# Side-chain swaps in an antibody Fv modelled against a DUF4258 protein

The target was a bacterial DUF4258 domain-containing protein, of which the sequence used may represent a single domain.

Target sequence: MEIAISVTGVPIRLTYERWYHITENHDDLASCFHEVLEAVEKPDVVVRGNSGSYKAARNYGKKKWMVAVYREISKTDGFVITAYFLPTKPKGEVPWQRH

Starting antibody Fv: VH: EVQLVESGGGLIQPGGSLRLSCVVSGFSVDDYNMSWIRQAPGKGLEWVSVIDFHGNTDYADSVKGRFTISRDSSQNTLYLQMNSLRAEDTAVYYCAREGLGLDAWGQGTLVTVSS VL: DIQMTQSPSPLSASVGDRVTITCQASQDIYDLLNWYQQKPGKAPKLLIHDASNLQAGVPSRFSGSGSGTDFTFTISSLQPEDIATYYCQQGPNRAFTFGGGTKVEIK

This is the structural model for those sequences.
């Protein structure tokens, strides 16, 4: 299990069990465990997702944005729901942005 | 030790109002996502509302516009204000704390909406 | 909203039987499914979080599996104290939804 600290200071868990479930449906993520955590901890932008989730997005090149979808459940705990690559940054309300 | 204690239930006529309270101990109500869950007699569990630790709220469609979730950090209490009550709102109302799942529940308070 | 379809309901079994309850989500919920036990007159109790992780103090005869949309809850050898209603609940959305429940009875 690894932890990334969100932009609001919440420890966000990514377990290896969760990672195996994520990669079953996203083969392009197979080697990107630490990039998912890096997107949570040092995003370029965070946008609101559905039903209280957040999308932390970090650019890794032309048309290659890592998006980590996570929930915060308390001041001291949260978890990664899923992750994927997008060609553009995710759309939505932006509660946090770098710079 | 974590405890949640609901109160404020009772018998009310349709169109009436009630406020439910949930006093929590062993944790701060401001530190966790908190939910109301209800169960009509002989029926299953139905989520009603949540207030997250940031203060953002959400409601089931069946209660949106009629119910308001809130909290008071000084009293360590979660509230549910229920207005324009209907017969279908008859249920035991539980408050619950989110951890890994809903890991702490109160024992519930009964609301009966009847003519 | 994510809909949860739970079966069977009800379920009758003998002490010692293997009991299996299934839950199907209307969309991918990854492994974010929780299972609760509710005994008559009591609040629900969390047994399993995130498909397969037992809460502390939960007997090892209880287990869960699945990911995506299809999930299974198993009691390996039914005991008299396991008479209860069991609910699944999706975790990705904070607007939670529960399955309809499975009442487990002794034959």
């Amino acid at each position: 299990m690894e932890i990334a600290i969100s932009v609001t200071g919440v420890p966000i868990r990514l377990t290896y069990e969760r990672w195996y479930h994520i990669t079953e449906n996203h083969d392009d993520l197979a080697s990107c465990f630490h990039e998912v955590l890096e997107a949570v901890e040092k995003p370029d932008v965070v946008v609101r997702g559905n039903s209280g989730s957040y999308k932390a997005a970090r650019n890794y090149g032309k048309k290659k944005w890592m998006v980590a979808v996570y929930r915060e459940i308390s001041k001291t705990d949260g978890f990664v729901i899923t992750a994927y690559f997008l060609p553009t940054k995710p759309k939505g309300e932006v509660p946090w942005q770098r710079h | 030790e974590v405890q949640l204690v609901e109160s404020g239930g009772g018998l009310i006529q349709p169109g009436g109002s009630l406020r439910l309270s949930c006093v929590v101990s062993g944790f701060s109500v401001d530190d966790y996502n908190m939910s109301w869950i209800r169960q009509a007699p002989g029926k299953g569990l139905e989520w009603v509302s949540v207030i997250d630790f940031h203060g953002n709220t959400d409601y089931a469609d069946s209660v949106k516009g009629r119910f308001t979730i809130s909290r008071d950090s000084s009293q360590n209490t979660l509230y549910l204000q229920m207005n324009s009550l209907r017969a279908e709102d008859t249920a035991v109302y539980y408050c619950a704390r989110e951890g890994l799942g809903l890991d702490a529940w109160g024992q519930g308070t009964l609301v009966t909406v009847s003519s | 909203d994510i809909q949860m379809t739970q079966s069977p309901s009800p379920l009758s079994a003998s002490v010692g039987d293997r009991v299996t309850i299934t839950c199907q989500a209307s969309q991918d919920i990854y492994d974010l499914l929780n299972w609760y036990q509710q005994k008559p007159g009591k609040a629900p109790k969390l047994l399993i979080h995130d498909a397969s992780n037992l809460q502390a103090g939960v007997p090892s005869r209880f287990s869960g599996s699945g990911s995506g949309t299809d999930f299974t809850f198993t009691i390996s050898s039914l005991q008299p104290e396991d008479i209860a209603t069991y609910y699944c609940q999706q975790g990705p959305n904070r607007a939670f939804t529960f399955g309809g429940g499975t009442k487990v009875e002794i034959k």

The site combined a helical patch around Arg18 and His21, a strand running through Arg71, Glu72, Ile73 and Ser74, neighbouring strand residues such as Phe79 and Ile81, and loops carrying Ser51 and Lys75. Residues are numbered sequentially along each chain, without an antibody numbering scheme.

All structures and binding outcomes described here were predicted by a model, and none was measured. Each variant was compared with the best design up to that point, called the parent sequence.

## Heavy-chain loops beside the target's strands

The first variant carried heavy Y32I, replacing a CDR-H1 tyrosine that rested against target Ser74. Predicted binding was improved, and the swap was kept. The isoleucine touched both Ile73 and Ser74 of the target, while the adjacent heavy Asp31 gained packing against target Lys75. A smaller, branched side chain may have let the loop settle closer to the strand.

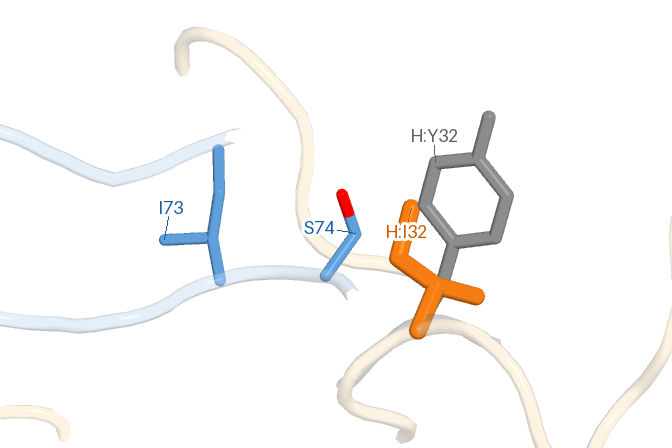
Heavy Y32I is shown beside target Ile73 and Ser74, with the old side chain in gray, the new one in orange and target residues in blue. Each close-up shows one of several predicted models, with close polar atoms joined by dashes; the text counts only contacts that most of the models share.

Heavy L100S altered a CDR-H3 leucine that only grazed target Arg13 and Asp77. Computed binding went up, and the serine entered the parent sequence. It formed a hydrogen bond with Arg13 in this model, although the benefit may simply have come from removing a bulky hydrophobic group from between charged neighbours.

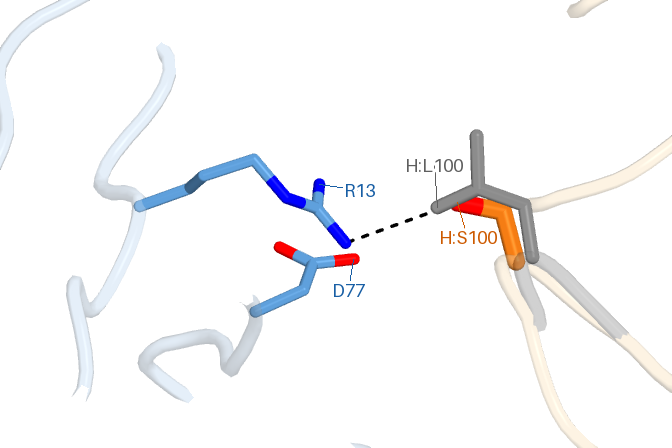
Heavy L100S is shown with target Arg13 and Asp77.

## The light-chain loops

Light Y30A removed a CDR-L1 aromatic ring that lay against target Ile81 and Thr82. The swap was predicted to be helpful and was carried forward. The alanine touched target His21 instead, and light Asp28 and the light framework residue Ser67 both gained hydrogen bonds to that histidine, with Asp28 also packing against it. Losing the ring probably allowed this part of the light chain to approach the target helix.

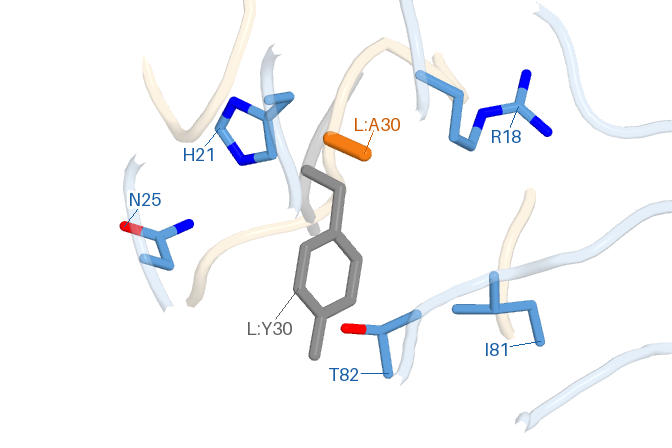
Light Y30A is shown among target Arg18, His21, Asn25, Ile81 and Thr82.

In CDR-L2, light D50Y replaced an aspartate that formed a salt bridge with target Arg18. The calculation strongly disfavored this variant, so the parent sequence stood. The tyrosine made a hydrogen bond to target Arg13, but a large neutral ring was apparently a poor substitute for a carboxylate beside the positive charge of Arg18.

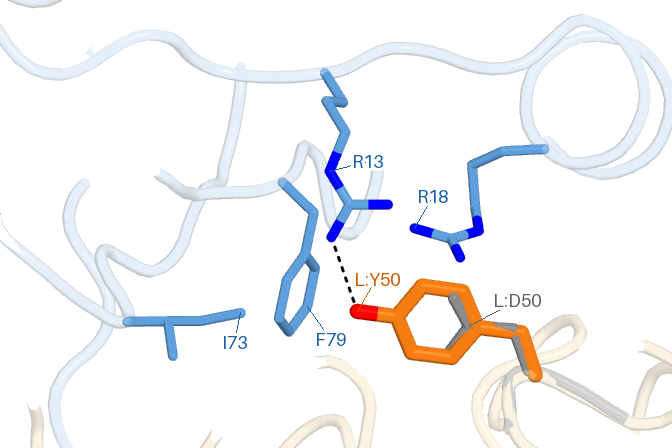
Light D50Y is shown with target Arg13, Arg18, Ile73 and Phe79.

Light P92V changed a CDR-L3 proline in marginal contact with target Arg71 and Ile81. Predicted binding was essentially unchanged, and the swap was not adopted. The valine remained just as peripheral. Elsewhere, light Asp50 lost its salt bridge, and light Arg94 and Ala95 lost backbone hydrogen bonds to target Ser51. The contacts did not explain why these losses cost so little.

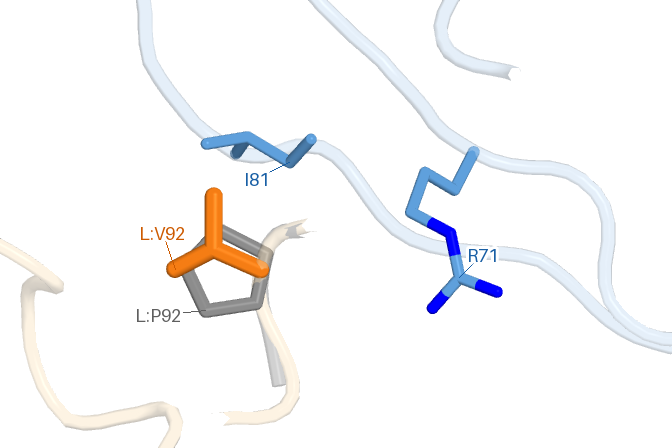
Light P92V is shown near target Arg71 and Ile81.

## Around Arg18, Arg71 and Lys75

The next variant combined heavy D31N and E98D with light L32F and G91A. In the parent sequence, heavy Asp31 held target Lys75 through a salt bridge, packing and a backbone hydrogen bond, while heavy Glu98 paired with target Arg71 and touched Ile73. Light Leu32 lay against target Arg18, Phe79 and Ile81, and the backbone of light Gly91 hydrogen-bonded to Arg71.

Computed binding went down sharply, and the set was discarded. Heavy Asn31 made only a hydrogen bond to Lys75, and heavy Asp98 kept the salt bridge but no longer packed against Ile73. Light Phe32 retained the leucine's partners, whereas light Ala91 had no stable contact. Heavy Asn56 gained a hydrogen bond to target Tyr54, but some light-chain contacts with His21 and Ser51 disappeared. A looser fit around Arg71 and Ile73 was a plausible cause, though no single swap could be blamed.

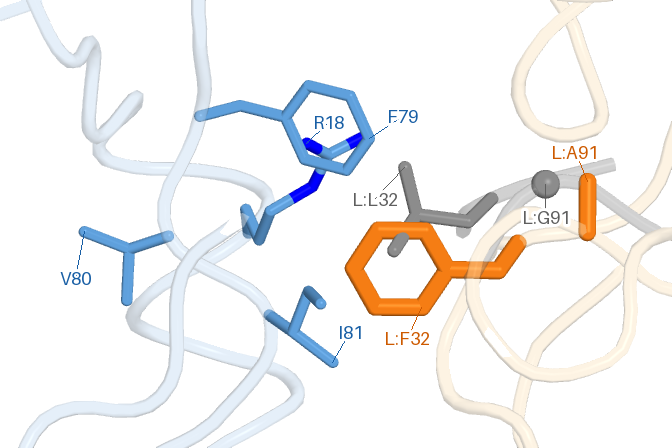
Light L32F and G91A are shown with target Arg18, Phe79, Val80 and Ile81.

Heavy S100A removed the hydroxyl from the CDR-H3 serine, which by this stage only brushed target Arg13, Ile73 and Asp77. The swap was predicted to be harmless but offered no gain, and serine stayed. Alanine made no persistent contact with the target. This suggested that the earlier improvement at this position owed more to losing the leucine than to gaining a hydrogen bond.

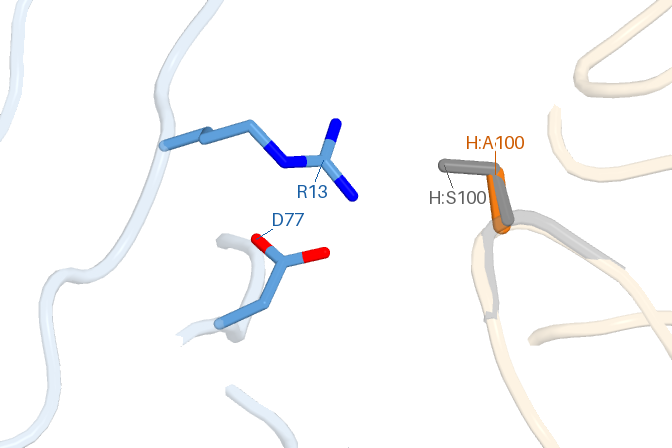
Heavy S100A is shown beside target Arg13 and Asp77.

Another variant joined heavy D31N, F53R and G99I with light D31E. Heavy Asp31 had engaged target Lys75, and heavy Phe53 in CDR-H2 had covered target Val10 and the stretch from Glu72 to Lys75. Heavy Gly99 had been in faint contact with target Ile73, and light Asp31 had formed a salt bridge with target Arg18.

By the model, this variant was much less likely to bind, and it was dropped. It could not be placed reliably on the target, so its contacts were unknown. A new positive charge near Lys75, crowding at the former glycine or altered geometry at Arg18 could each have contributed.

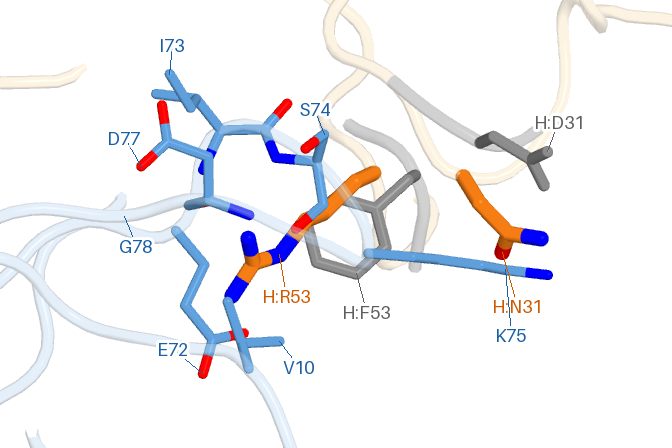
Heavy F53R and D31N are shown with the variant laid onto the earlier design's pose, beside target Val10, Glu72, Ile73, Ser74, Lys75, Asp77 and Gly78.

Light D50L exchanged the CDR-L2 aspartate paired with target Arg18 for a hydrophobic residue of similar shape. Predicted binding was greatly reduced, and the aspartate was retained. The model found no dependable arrangement for the complex. Since leucine and tyrosine both fared badly, the missing carboxylate seemed a likelier cause than size alone.

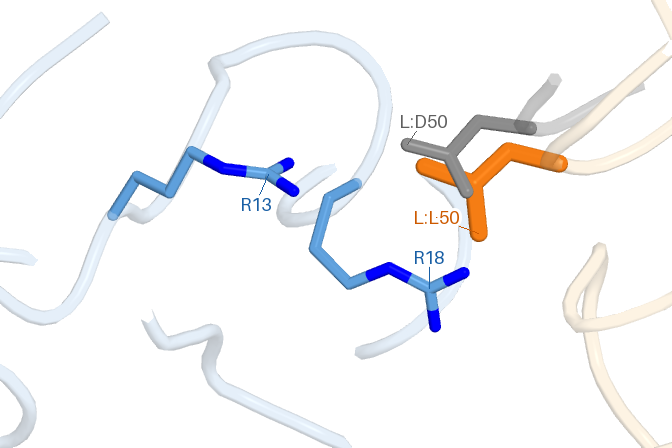
Light D50L is shown with target Arg13 and Arg18.

Heavy D31W put a large aromatic group in place of the CDR-H1 aspartate that met target Lys75 through its charge, packing and backbone. Computed binding stayed about level, leaving the parent sequence in place. Tryptophan gave up the salt bridge but preserved the packing and the hydrogen bond between backbones, which suggested that the charge was dispensable here.

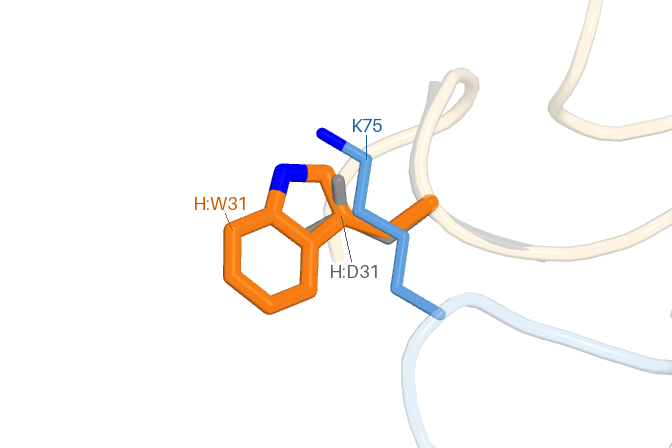
Heavy D31W is shown beside target Lys75.

Heavy D31Y replaced the same Lys75-bound aspartate with tyrosine. The calculation neither favored nor disfavored it, and it was not carried forward. Like tryptophan, tyrosine lay against the target lysine and kept the backbone hydrogen bond. An aromatic ring against the lysine's long side chain may have made up for the lost ion pair.

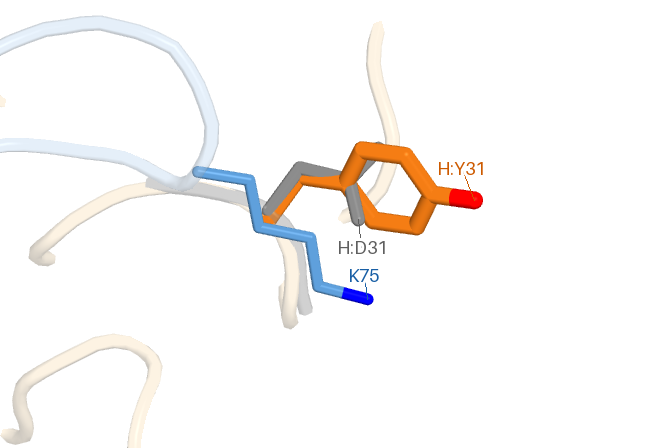
Heavy D31Y is shown beside target Lys75.

On the other chain, light D31E alone added a methylene group to the CDR-L1 aspartate that paired with target Arg18. This swap was predicted to be very harmful and was rejected. The glutamate still formed the salt bridge and packed against Arg18, but it lay close to the like charge of target Glu17. Light Asp50 lost its own bridge to Arg18, light Leu32 lost contact with target Ile81, and light Arg94 lost a backbone hydrogen bond to target Ser51.

The longer side chain probably disturbed the fit around Arg18 despite having the same charge. It could also have been enough to account for the poor result of the earlier combination that contained it.

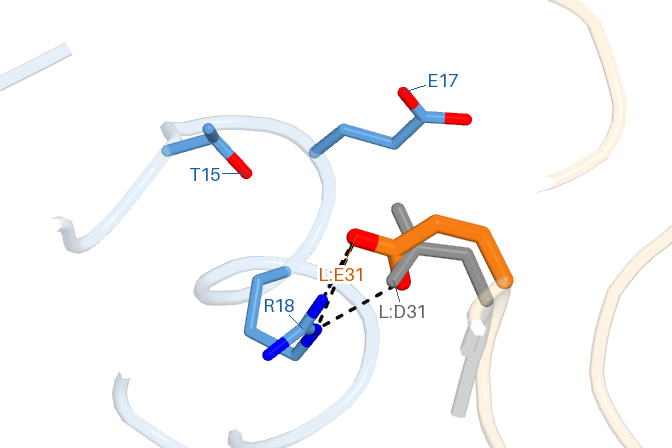
Light D31E is shown with target Thr15, Glu17 and Arg18.

## The helix, the Ser51 loop and the Arg71 strand

Light A30K, P92V, N93E and R94Q were introduced together. In the parent sequence, light Ala30 touched target His21. Within CDR-L3, Pro92 skimmed target Arg71 and Ile81, Asn93 rested on target Ser51, and Arg94 lay against target Ser51 and Gly52 while hydrogen-bonding to Ser51 through its backbone.

The combination was favored by the calculation and became the parent sequence. Light Lys30 reached target Ile22 as well as His21. Light Asp31 and Ser67 gained packing against His21, while light Asp28 lost its contacts with target His21 and Asn25. The new CDR-L3 residues kept their predecessors' contacts. Broader coverage of the helix may have helped, as may a less positive CDR-L3 near target Arg48 and Arg71. Neither effect was isolated, and P92V alone had been neutral.

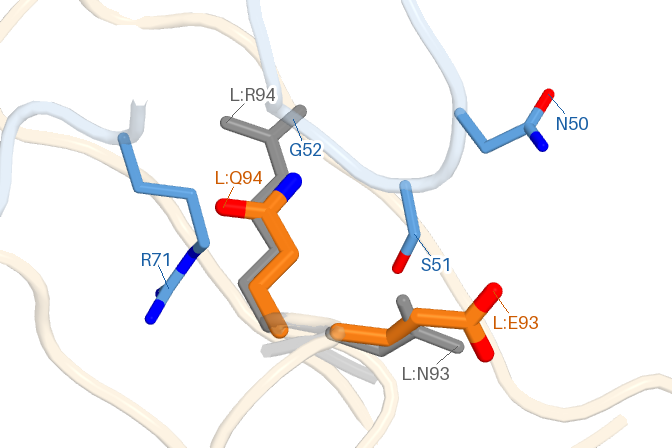
Light R94Q and N93E are shown with target Asn50, Ser51, Gly52 and Arg71.

Heavy E98L replaced the CDR-H3 glutamate that formed a salt bridge with target Arg71 and packed against Ile73. Computed binding fell steeply, and the glutamate was kept. The leucine scarcely reached Ile73, and heavy Asp31 lost its packing and backbone hydrogen bond with target Lys75. New contacts appeared from heavy Ile32 to Ile73, heavy Asn56 to Tyr54 and light Val92 to Arg71, but they evidently did not compensate. Leaving Arg71 without its acidic partner was the likely cost.

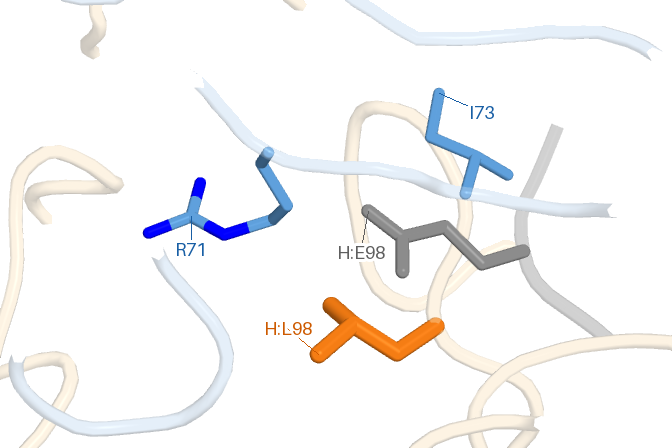
Heavy E98L is shown with target Arg71 and Ile73.

Heavy F53L changed the CDR-H2 phenylalanine that spanned target Val10, Glu72, Ile73, Ser74 and Lys75. By the model, the variant was about as likely to bind as the parent sequence, which was retained. Leucine kept contact with Glu72, Ser74 and Lys75 but not Val10 or Ile73. A smaller hydrophobic group thus appeared sufficient to cover this surface.

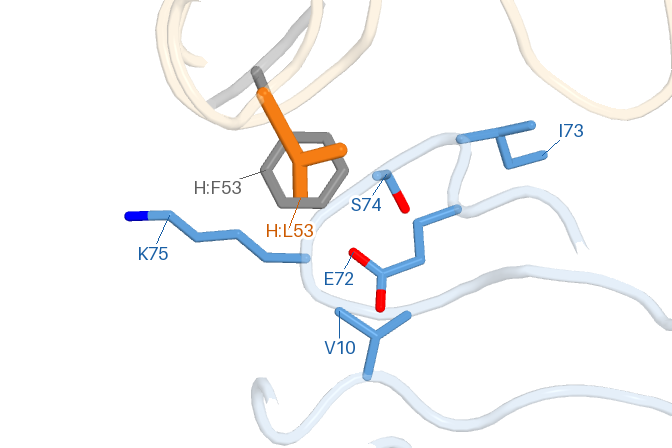
Heavy F53L is shown against target Val10, Glu72, Ile73, Ser74 and Lys75.

Light E93S replaced the CDR-L3 glutamate resting on target Ser51. Predicted binding showed little change, and the swap was not taken up. The serine hydrogen-bonded to Ser51, while light Gln94 and Ala95 lost backbone hydrogen bonds to that residue. These changes may have offset one another, and a negative charge at light position 93 did not seem necessary.

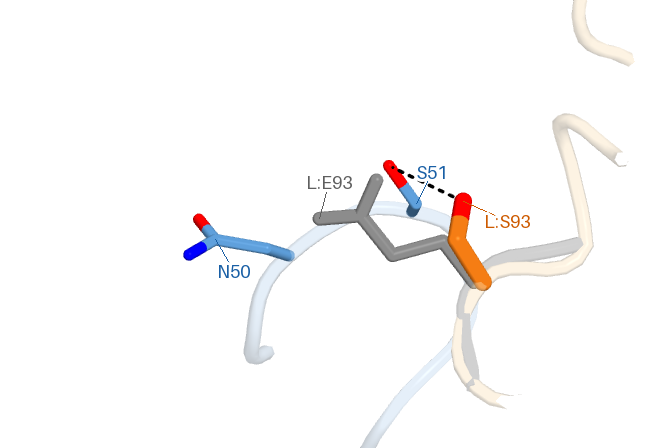
Light E93S is shown with target Asn50 and Ser51.

## The whole interface

The best design overall carried heavy Y32I and L100S together with light Y30K (by way of alanine), P92V, N93E and R94Q. Its predicted binding was much better than that of the starting Fv, and its interface was modelled with confidence.

Final design: VH: EVQLVESGGGLIQPGGSLRLSCVVSGFSVDDINMSWIRQAPGKGLEWVSVIDFHGNTDYADSVKGRFTISRDSSQNTLYLQMNSLRAEDTAVYYCAREGSGLDAWGQGTLVTVSS VL: DIQMTQSPSPLSASVGDRVTITCQASQDIKDLLNWYQQKPGKAPKLLIHDASNLQAGVPSRFSGSGSGTDFTFTISSLQPEDIATYYCQQGVEQAFTFGGGTKVEIK

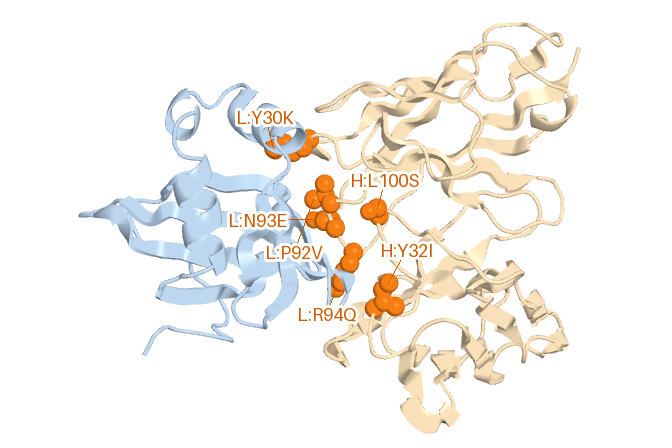
The final complex is shown with the target in pale blue, the binder in pale orange and the side chains that differ from the start as orange spheres.

## What the target wants from a binder

The predictions favored well-placed acidic partners for two target arginines: heavy Glu98 for Arg71, and light Asp31 and Asp50 for Arg18. Around these, the best design kept light Leu32 against target Arg18, Phe79 and Ile81, and hydrogen bonds from heavy Asn33 and His54 to the strand at Glu72 and Ile73. Its CDR-L3 backbone also bonded to target Arg71 and Ser51. The individual contributions of these supporting contacts were not established.

Elsewhere, the model preferred isoleucine to tyrosine at heavy position 32 and a small residue to leucine at heavy position 100. At light position 30 it favored contact with the His21 helix, made by alanine or, as part of a combination, by lysine. It accepted phenylalanine or leucine at heavy position 53, glutamate or serine at light position 93, and aspartate, tryptophan or tyrosine at heavy position 31, all three of which kept the backbone bond to target Lys75.

The clearest swaps to avoid, according to the predictions, were leucine or tyrosine at light position 50, leucine at heavy position 98, and even the seemingly conservative glutamate at light position 31, next to target Glu17.